Nanobody design against a Rotaria F-box domain-containing protein

Target sequence: MEINMKNLCIELNDLPDEILLIILKKLDNLEVLYSFQGVNERFNKIIHDPIFTSRLNFLKWSPNKFISKFSDIIIEQFCSKILPDIHMKIKWLDLESSFMKNILHVADYPNLYGLGLYNIEEETAKYIFTGKEISIELF

Starting nanobody, numbered sequentially along the chain: QVQLQESGGGLVQAGGSLRLSCKASGIIFSLAIMTWYRQAPGKERELVALIYFNGLSETVDSVKGRFTISRDNVQNTVYLEMNNLKPEDTAVYYCNAASLLTRREYWGQGTQVTVSS

Modelled complex:
């Protein structure tokens, strides 16, 4: 569904939750979380829905993202400001080796079902996930 | 129609300060990642800083500690505070809006910053 941009001079905060969800579901989950975490309680409740939290993709290069400009500071902000509220809701993570320690070691992920690991050695992946029932895909 | 209007450029002595502004219209500002780029003569356009709607931001290492990006979500305006300016900061500075909804980027016409030694 494409929304008519010519009519969008209104603030998102004035929209009903249902319309906000339709708009936000078109976006990348990380972009939603990074853009709206901490704006107010209403947005925090909306963006913490499993629709936005269940699968997160931390790859620097994605054909569907405009932003390939993630940095260590942005990842640190995610871990300190966003992750504490949603870590139990994450079911799948797509990670590069550069982000893996920063993401996986700062919280428990009790509902994590699978991982896409990119640019990482197989032995490193085995070491981290020994004894867990998690699907691991290496790229 | 999306419009980005930069202002605040000019001539300043080394060590001085400038504040650039970019007013956005025709876009949902809360769904726009706002970015400043710059382009020096004979060089490629380079990213300087970006900021999300909630204020999370990133600034490139070459200007870190000297430049600060911020946004006013009521006025639909993004700012670049430039302190301790150096001659190598001389460039045309461009405002960029990346719409999360349309998945397109929009550019302003640019504002010239010239830092004299």
């Amino acid at each position: 569904m494409e929304i008519n941009m010519k009519n969008l001079c209104i603030e998102l905060n004035d929209l009903p939750d249902e319309i906000l969800l339709i708009i936000l579901k078109k976006l990348d989950n990380l972009e939603v979380l990074y853009s709206f975490q901490g704006v107010n309680e209403r947005f925090n409740k909306i963006i913490h829905d499993p629709i936005f939290t269940s699968r997160l993709n931390f790859l620097k290069w994605s054909p569907n993202k405009f932003i390939s400009k993630f940095s260590d500071i942005i990842i640190e902000q995610f871990c300190s400001k966003i992750l504490p509220d949603i870590h139990m809701k994450i079911k799948w993570l797509d990670l590069e080796s550069s982000f893996m320690k920063n993401i996986l070691h700062v919280a428990d992920y009790p509902n994590l079902y699978g991982l896409g690991l990119y640019n990482i050695e197989e032995e490193t992946a085995k070491y981290i996930f020994t004894g867990k029932e998690i699907s691991i895909e290496l790229f | 129609q999306v419009q980005l209007q930069e202002s605040g450029g000019g001539l300043v002595q080394a060590g001085g300060s400038l504040r650039l502004s970019c007013k956005a219209s025709g876009i949902i500002f809360s769904l726009a990642i706002m970015t400043w780029y710059r382009q020096a003569p004979g060089k490629e356009r380079e990213l300087v800083a970006l900021i999300y709607f909630n204020g999370l931001s990133e600034t490139v290492d070459s200007v870190k500690g000297r430049f600060t990006i911020s946004r006013d979500n009521v006025q639909n305006t993004v700012y670049l505070e430039m302190n301790n300016l150096k001659p190598e900061d001389t460039a045309v500075y461009y405002c960029n809006a990346a719409s999360l909804l349309t998945r397109r980027e929009y550019w302003g016409q640019g504002t010239q910053v010239t830092v004299s030694s």

All structures and outcomes here are computed, with effects judged at the predicted binding interface rather than measured.

1. T102P changes a CDR3 threonine of the nanobody that has no steady contact with the target. The calculation strongly disfavors this candidate, and the starting design remains the parent, the best design so far. The mutant has no reliable docked position. Proline restricts the backbone and removes an amide hydrogen, so it may distort the loop that presents the nanobody's neighboring Leu100, Leu101 and Arg103 to the target.

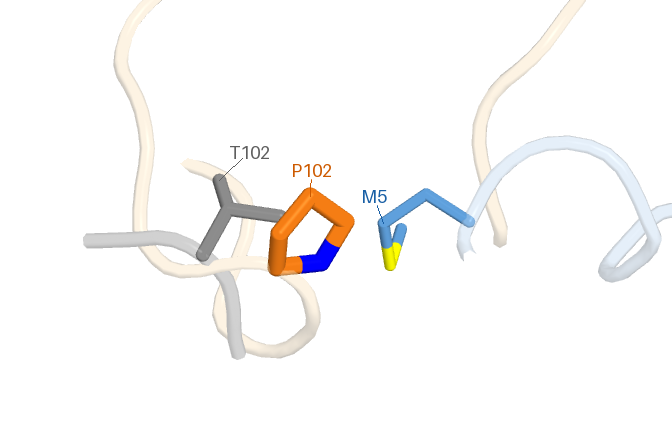
T102P laid onto the parent's pose near target Met5, with the old side chain in gray, the new one in orange and target residues in blue. Throughout, dashed lines are the polar contacts of just the one model drawn; a bond that most other predictions lack is treated as absent in the text.

2. I27Q+I28A replaces two adjacent isoleucines in CDR1. Ile27 makes no lasting target contact, while Ile28 rests against target Met5 and Leu8. Together the mutations are predicted to diminish binding sharply, and neither is kept. The complex cannot be placed with confidence. Alanine may be too short to maintain the hydrophobic contact, or glutamine may unsettle the loop, but the two effects cannot be separated.

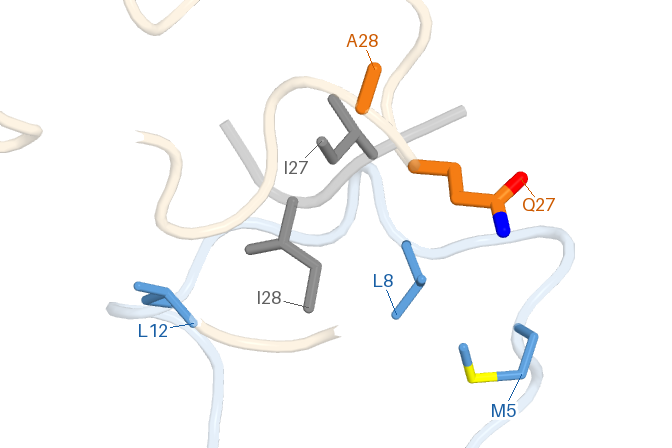
I27Q+I28A with target Met5, Leu8 and Leu12.

3. I33V+Y52F trims a methyl group from CDR1 and a hydroxyl from CDR2. Ile33 has no consistent partner on the target, and Tyr52 lies against target Tyr34 and Ser35. The calculation favors the pair, and this candidate becomes the parent. The nanobody shifts, with Val33 reaching target Pro63 and Phe52 meeting target Tyr34, Trp61 and Pro63. Elsewhere, nanobody Tyr37, Leu50 and Leu101 gain contacts with target Phe66, Ile67 and Lys26, respectively, while Arg103 leaves target Phe66. A ring without a hydroxyl plausibly suits these largely nonpolar surroundings, since burying a polar group is costly unless it finds a hydrogen-bond partner. Neither mutation is tested alone, so the credit belongs to the pair.

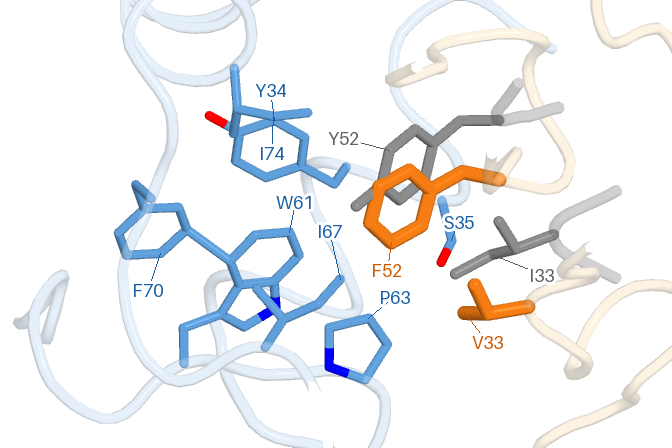
I33V+Y52F with target Tyr34, Ser35, Trp61, Pro63, Ile67, Phe70 and Ile74.

4. N54S shortens a polar residue in CDR2. Asn54 hydrogen-bonds to the backbone of target Tyr34 and Gln37, and it both touches target Ser35 and forms a backbone-to-backbone hydrogen bond with it. The mutation is predicted to boost binding and joins I33V+Y52F in the parent. Ser54 preserves the interactions with Tyr34 and Ser35, gives up the bond to Gln37 and adds contact with target Phe36. The smaller side chain probably fits more snugly against this stretch of target backbone, and that fit appears to matter more than the lost hydrogen bond.

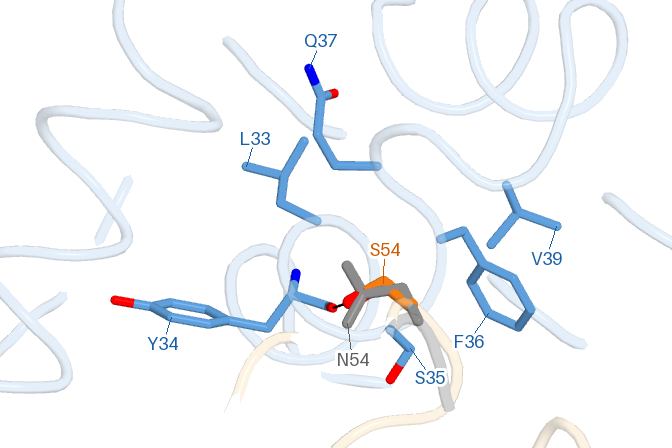
N54S beside target Leu33, Tyr34, Ser35, Phe36, Gln37 and Val39.

5. F52I puts a branched aliphatic side chain in place of the CDR2 ring, whose steady partner in the current parent is target Tyr34. Predicted binding falls steeply, so Phe52 stays. Ile52 still reaches Tyr34, but the pose moves and nanobody Glu58 loses contact with target Ile74. Isoleucine is hydrophobic but lacks a broad, flat face, and it may be unable to hold CDR2 in the same position.

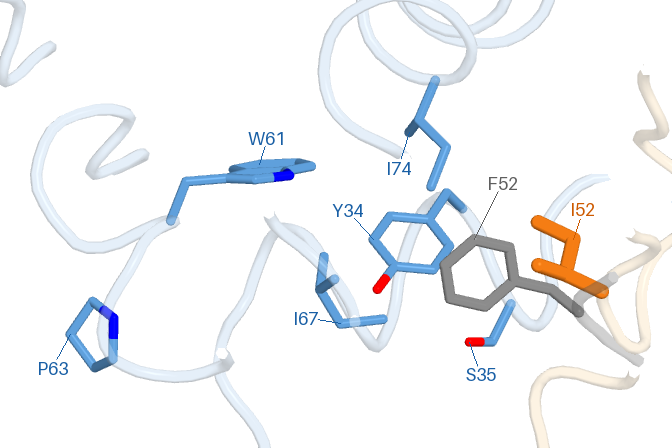
F52I with target Tyr34, Ser35, Trp61, Pro63, Ile67 and Ile74.

6. F52L exchanges the same ring, next to target Tyr34, for a side chain that branches farther from the backbone. This candidate is also heavily disfavored by the calculation and is set aside. Leu52 retains the Tyr34 contact, so the contacts alone do not explain the drop. Since leucine and isoleucine both fare poorly, the likely issue is the loss of aromatic shape and bulk, wherever the branch falls.

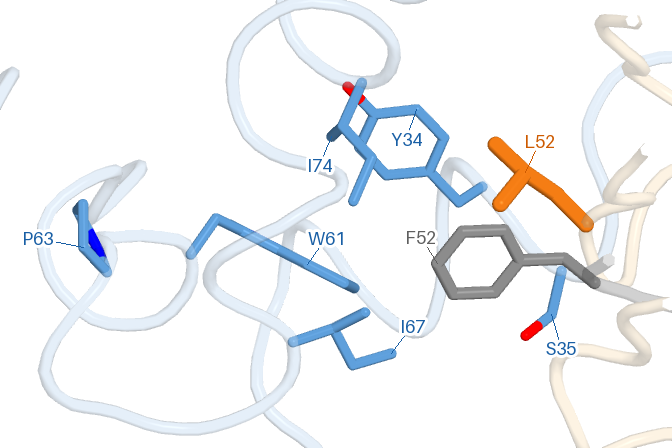
F52L with target Tyr34, Ser35, Trp61, Pro63, Ile67 and Ile74.

7. S30Y places a large aromatic residue in CDR1, where Ser30 touches target Leu12. Predicted binding is essentially unchanged, and the parent keeps serine. Tyr30 hydrogen-bonds to target Glu11 and lies against Glu11, Leu12, Phe36 and Phe43. There is evidently room for a ring here, but the extra contacts bring no net benefit, perhaps because immobilizing the side chain and stripping water from the glutamate offset them.

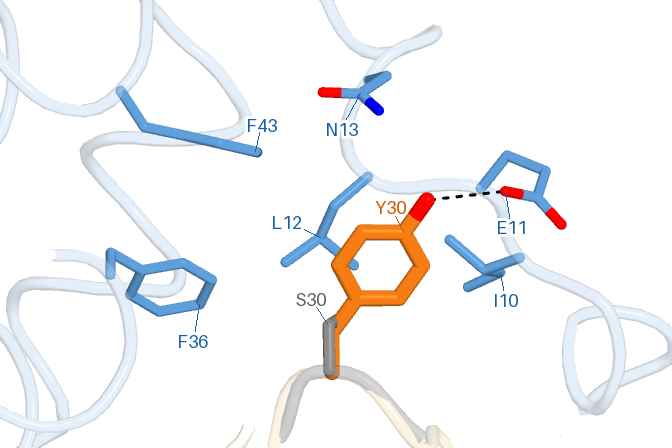
S30Y among target Ile10, Glu11, Leu12, Asn13, Phe36 and Phe43.

8. S57P alters a CDR2 serine that only grazes target Ile73 and Gln77. The calculation disfavors it by a wide margin, leaving the parent as it is. Pro57 still brushes Gln77, but the pose shifts and nanobody Glu58 parts from target Phe70. The cost probably comes through the backbone: position 57 sits between Leu56 and Glu58, which both engage the target, and proline may force a geometry that suits them poorly.

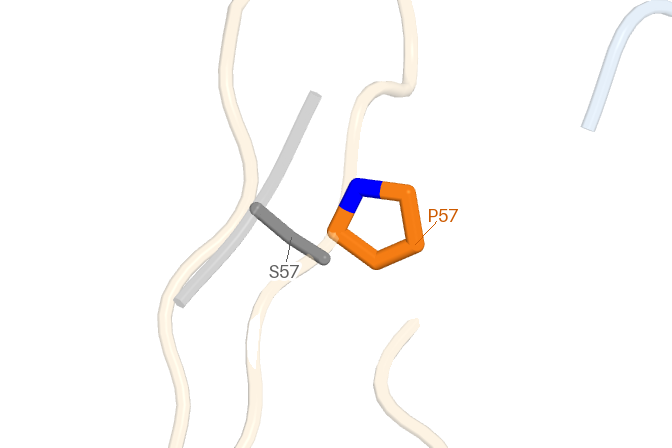
S57P, with no target residue close enough to be drawn.

9. L56I+E105D makes conservative mutations in CDR2 and CDR3. Leu56 nestles against target Tyr34, Gln77 and Lys81, whereas Glu105 has no stable contact. The calculation rates this candidate about level with the parent, and neither mutation is carried forward. Ile56 keeps Tyr34 and Gln77 and trades Lys81 for Ile82, while Asp105 just reaches target Lys65. Nanobody Glu58 gains a hydrogen bond to target Ser71, but both it and framework Leu47 lose target Phe70. The gains and losses may cancel, and position 56 seems to accept either hydrophobic isomer, at least in this combination.

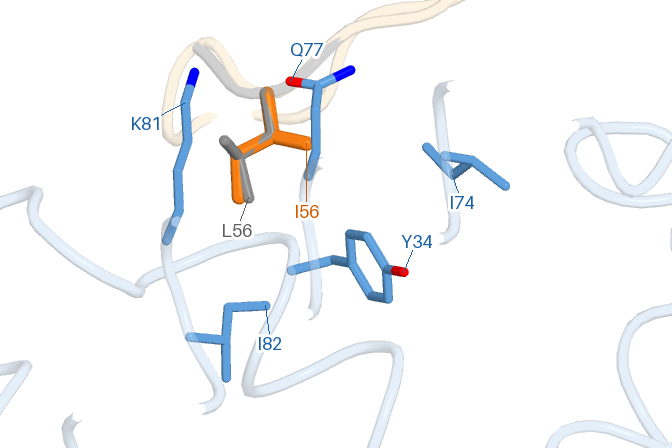
L56I with target Tyr34, Ile74, Gln77, Lys81 and Ile82.

10. R103F swaps a positive charge in CDR3 for an aromatic ring. In the parent, Arg103 forms a salt bridge with target Glu31. A large loss of binding is predicted, and arginine is retained. Phe103 finds no steady partner, and nanobody Glu58 also loses its contact with target Ile74. The simplest reading is that the charge pair helps anchor CDR3, and a nonpolar ring has little to offer the target's carboxylate in its place.

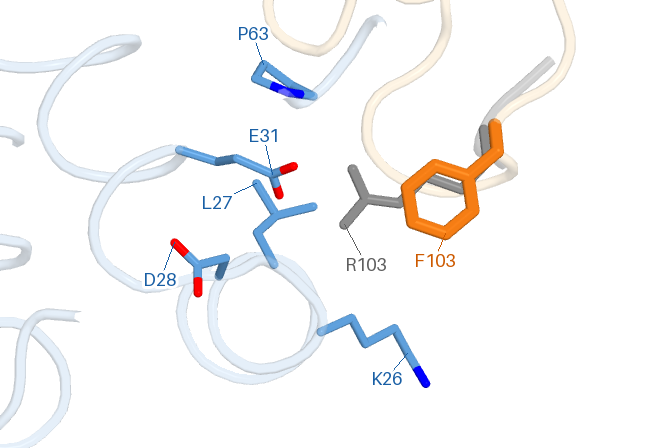
R103F near target Lys26, Leu27, Asp28, Glu31 and Pro63.

11. S54T+L56K changes two CDR2 residues. Ser54 hydrogen-bonds to the backbone of target Tyr34 and Ser35 and touches Ser35 and Phe36, while Leu56 contacts target Tyr34, Gln77 and Lys81. The pair is strongly disfavored by the calculation and is dropped. No dependable binding pose emerges. Threonine's extra methyl group could crowd the close approach to the target backbone, and lysine would bring a positive charge near target Lys81. Either or both could be responsible.

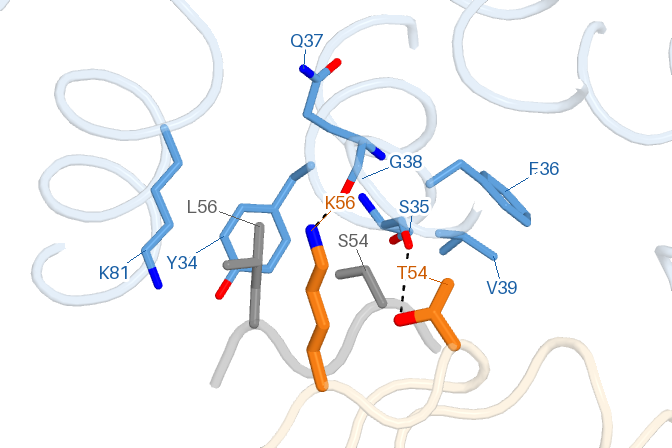
S54T+L56K with target Tyr34, Ser35, Phe36, Gln37, Gly38, Val39 and Lys81.

12. L101I moves the branch point of a CDR3 side chain that leans on target Lys26. The calculation finds no real difference, so Leu101 remains. Ile101 holds on to Lys26 and also touches target Leu27. The two isomers probably offer a similar nonpolar surface to this part of the target, and the added neighbor makes little difference.

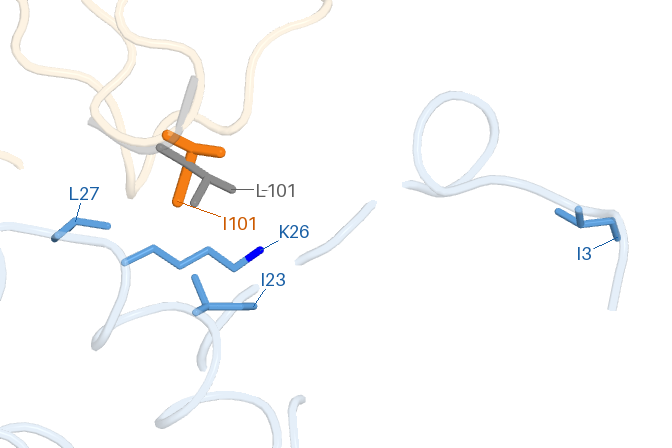
L101I with target Ile3, Ile23, Lys26 and Leu27.

13. I27W+F52I enlarges CDR1 Ile27, which has no regular target contact, and replaces the CDR2 ring that meets target Tyr34. Binding is predicted to be greatly diminished, and the parent stands. The nanobody's placement on the target becomes uncertain. F52I is already strongly disfavored alone, so it could account for the result. Tryptophan does not rescue it, and whether it adds a cost of its own is unresolved.

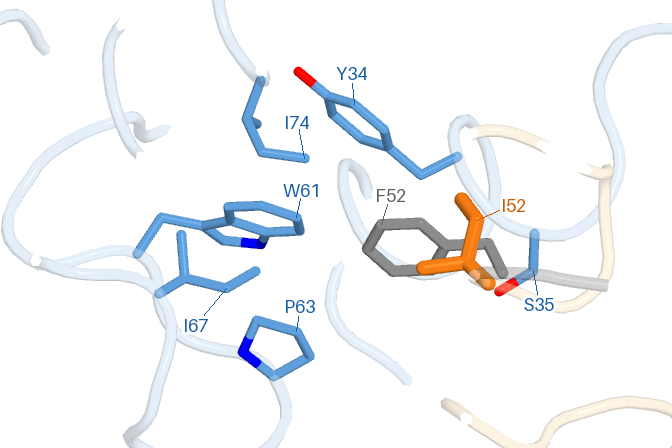
F52I laid onto the parent's pose, with target Tyr34, Ser35, Trp61, Pro63, Ile67 and Ile74.

14. I28Q+F53Y adds polarity to CDR1 and CDR2. Ile28 now only skims target Ile10 and Leu12, while Phe53 sits against target Phe36 and Val39. This candidate is neither favored nor disfavored by the calculation, and its mutations are not adopted. Gln28 lightly touches target Leu8, Cys9 and Ile10, and Tyr53 keeps both of the ring's partners. Position 28 appears peripheral in this pose, and the hydroxyl at 53 can probably be accommodated without disturbing the ring.

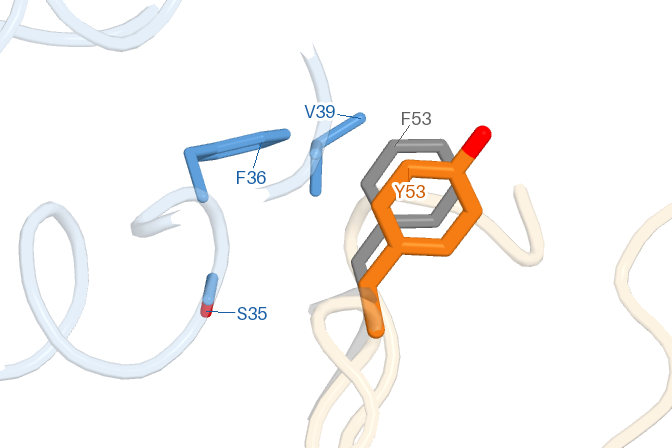
F53Y with target Ser35, Phe36 and Val39.

15. F52V+L100F removes a ring from CDR2 and adds one to CDR3. Phe52 contacts target Tyr34, and Leu100 fits against target Leu27 and Glu31. The calculation ranks this candidate far below the parent, and it is not kept. In a shifted pose, Val52 touches target Tyr34 and Ser35, while Phe100 keeps Glu31 but exchanges Leu27 for Phe66 and Ile67. Nanobody Ala98 gains target Phe66, and Glu58 loses target Phe70 and Ile74. The result fits the poor showing of other aliphatic residues at 52, although the larger side chain at 100 may also displace the nanobody.

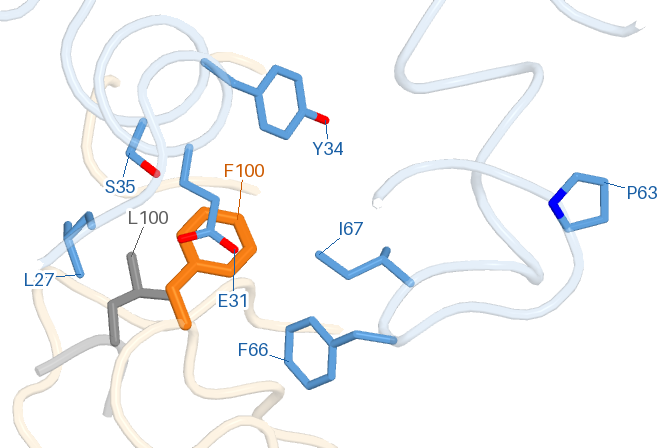
L100F with target Leu27, Glu31, Tyr34, Ser35, Pro63, Phe66 and Ile67.

The best design overall is candidate 4, carrying I33V+Y52F+N54S. It is predicted to bind far better than the starting nanobody, and its interface is modelled with confidence.

Final sequence: QVQLQESGGGLVQAGGSLRLSCKASGIIFSLAVMTWYRQAPGKERELVALIFFSGLSETVDSVKGRFTISRDNVQNTVYLEMNNLKPEDTAVYYCNAASLLTRREYWGQGTQVTVSS

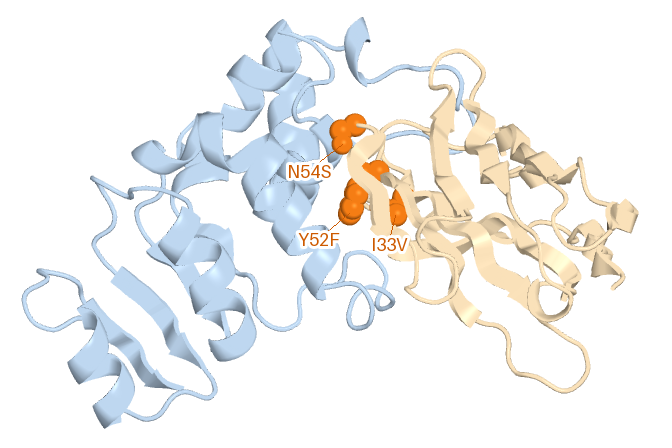
The whole final complex, with the target in pale blue, the nanobody in pale orange and side chains that differ from the start as orange spheres.

The predictions favor an interface centered on CDR2 and the target segment from Tyr34 to Val39. They favor phenylalanine at nanobody position 52 against target Tyr34, with valine at 33 as its companion mutation, and a small serine at 54 to hydrogen-bond with the target backbone. Phenylalanine or tyrosine at 53 covers target Phe36 and Val39, and leucine or isoleucine at 56 meets target Tyr34 and Gln77.

Around this center, the favored design uses Arg103 to pair with target Glu31, Leu100 to cover target Leu27 and Glu31, and a branched hydrophobic residue at 101 against target Lys26. In CDR1, Ser30 and Leu31 meet target Leu12, with Leu31 also reaching Phe36. Glu58 and framework Leu47, Val60 and Lys64 together cover target Phe70, Ile73 and Ile74. Several disfavored candidates lose Glu58 contacts there, so these are worth watching as a sign of a disturbed pose.

The predictions argue against aliphatic residues at 52, proline at 57 or 102, and trading the charge at 103 for a nonpolar ring. I27Q+I28A and S54T+L56K are disfavored as pairs, with the individual causes unknown. Extra contacts at 30 or 101 bring no predicted gain, whereas the favored mutations all make a side chain slightly smaller while keeping its basic character.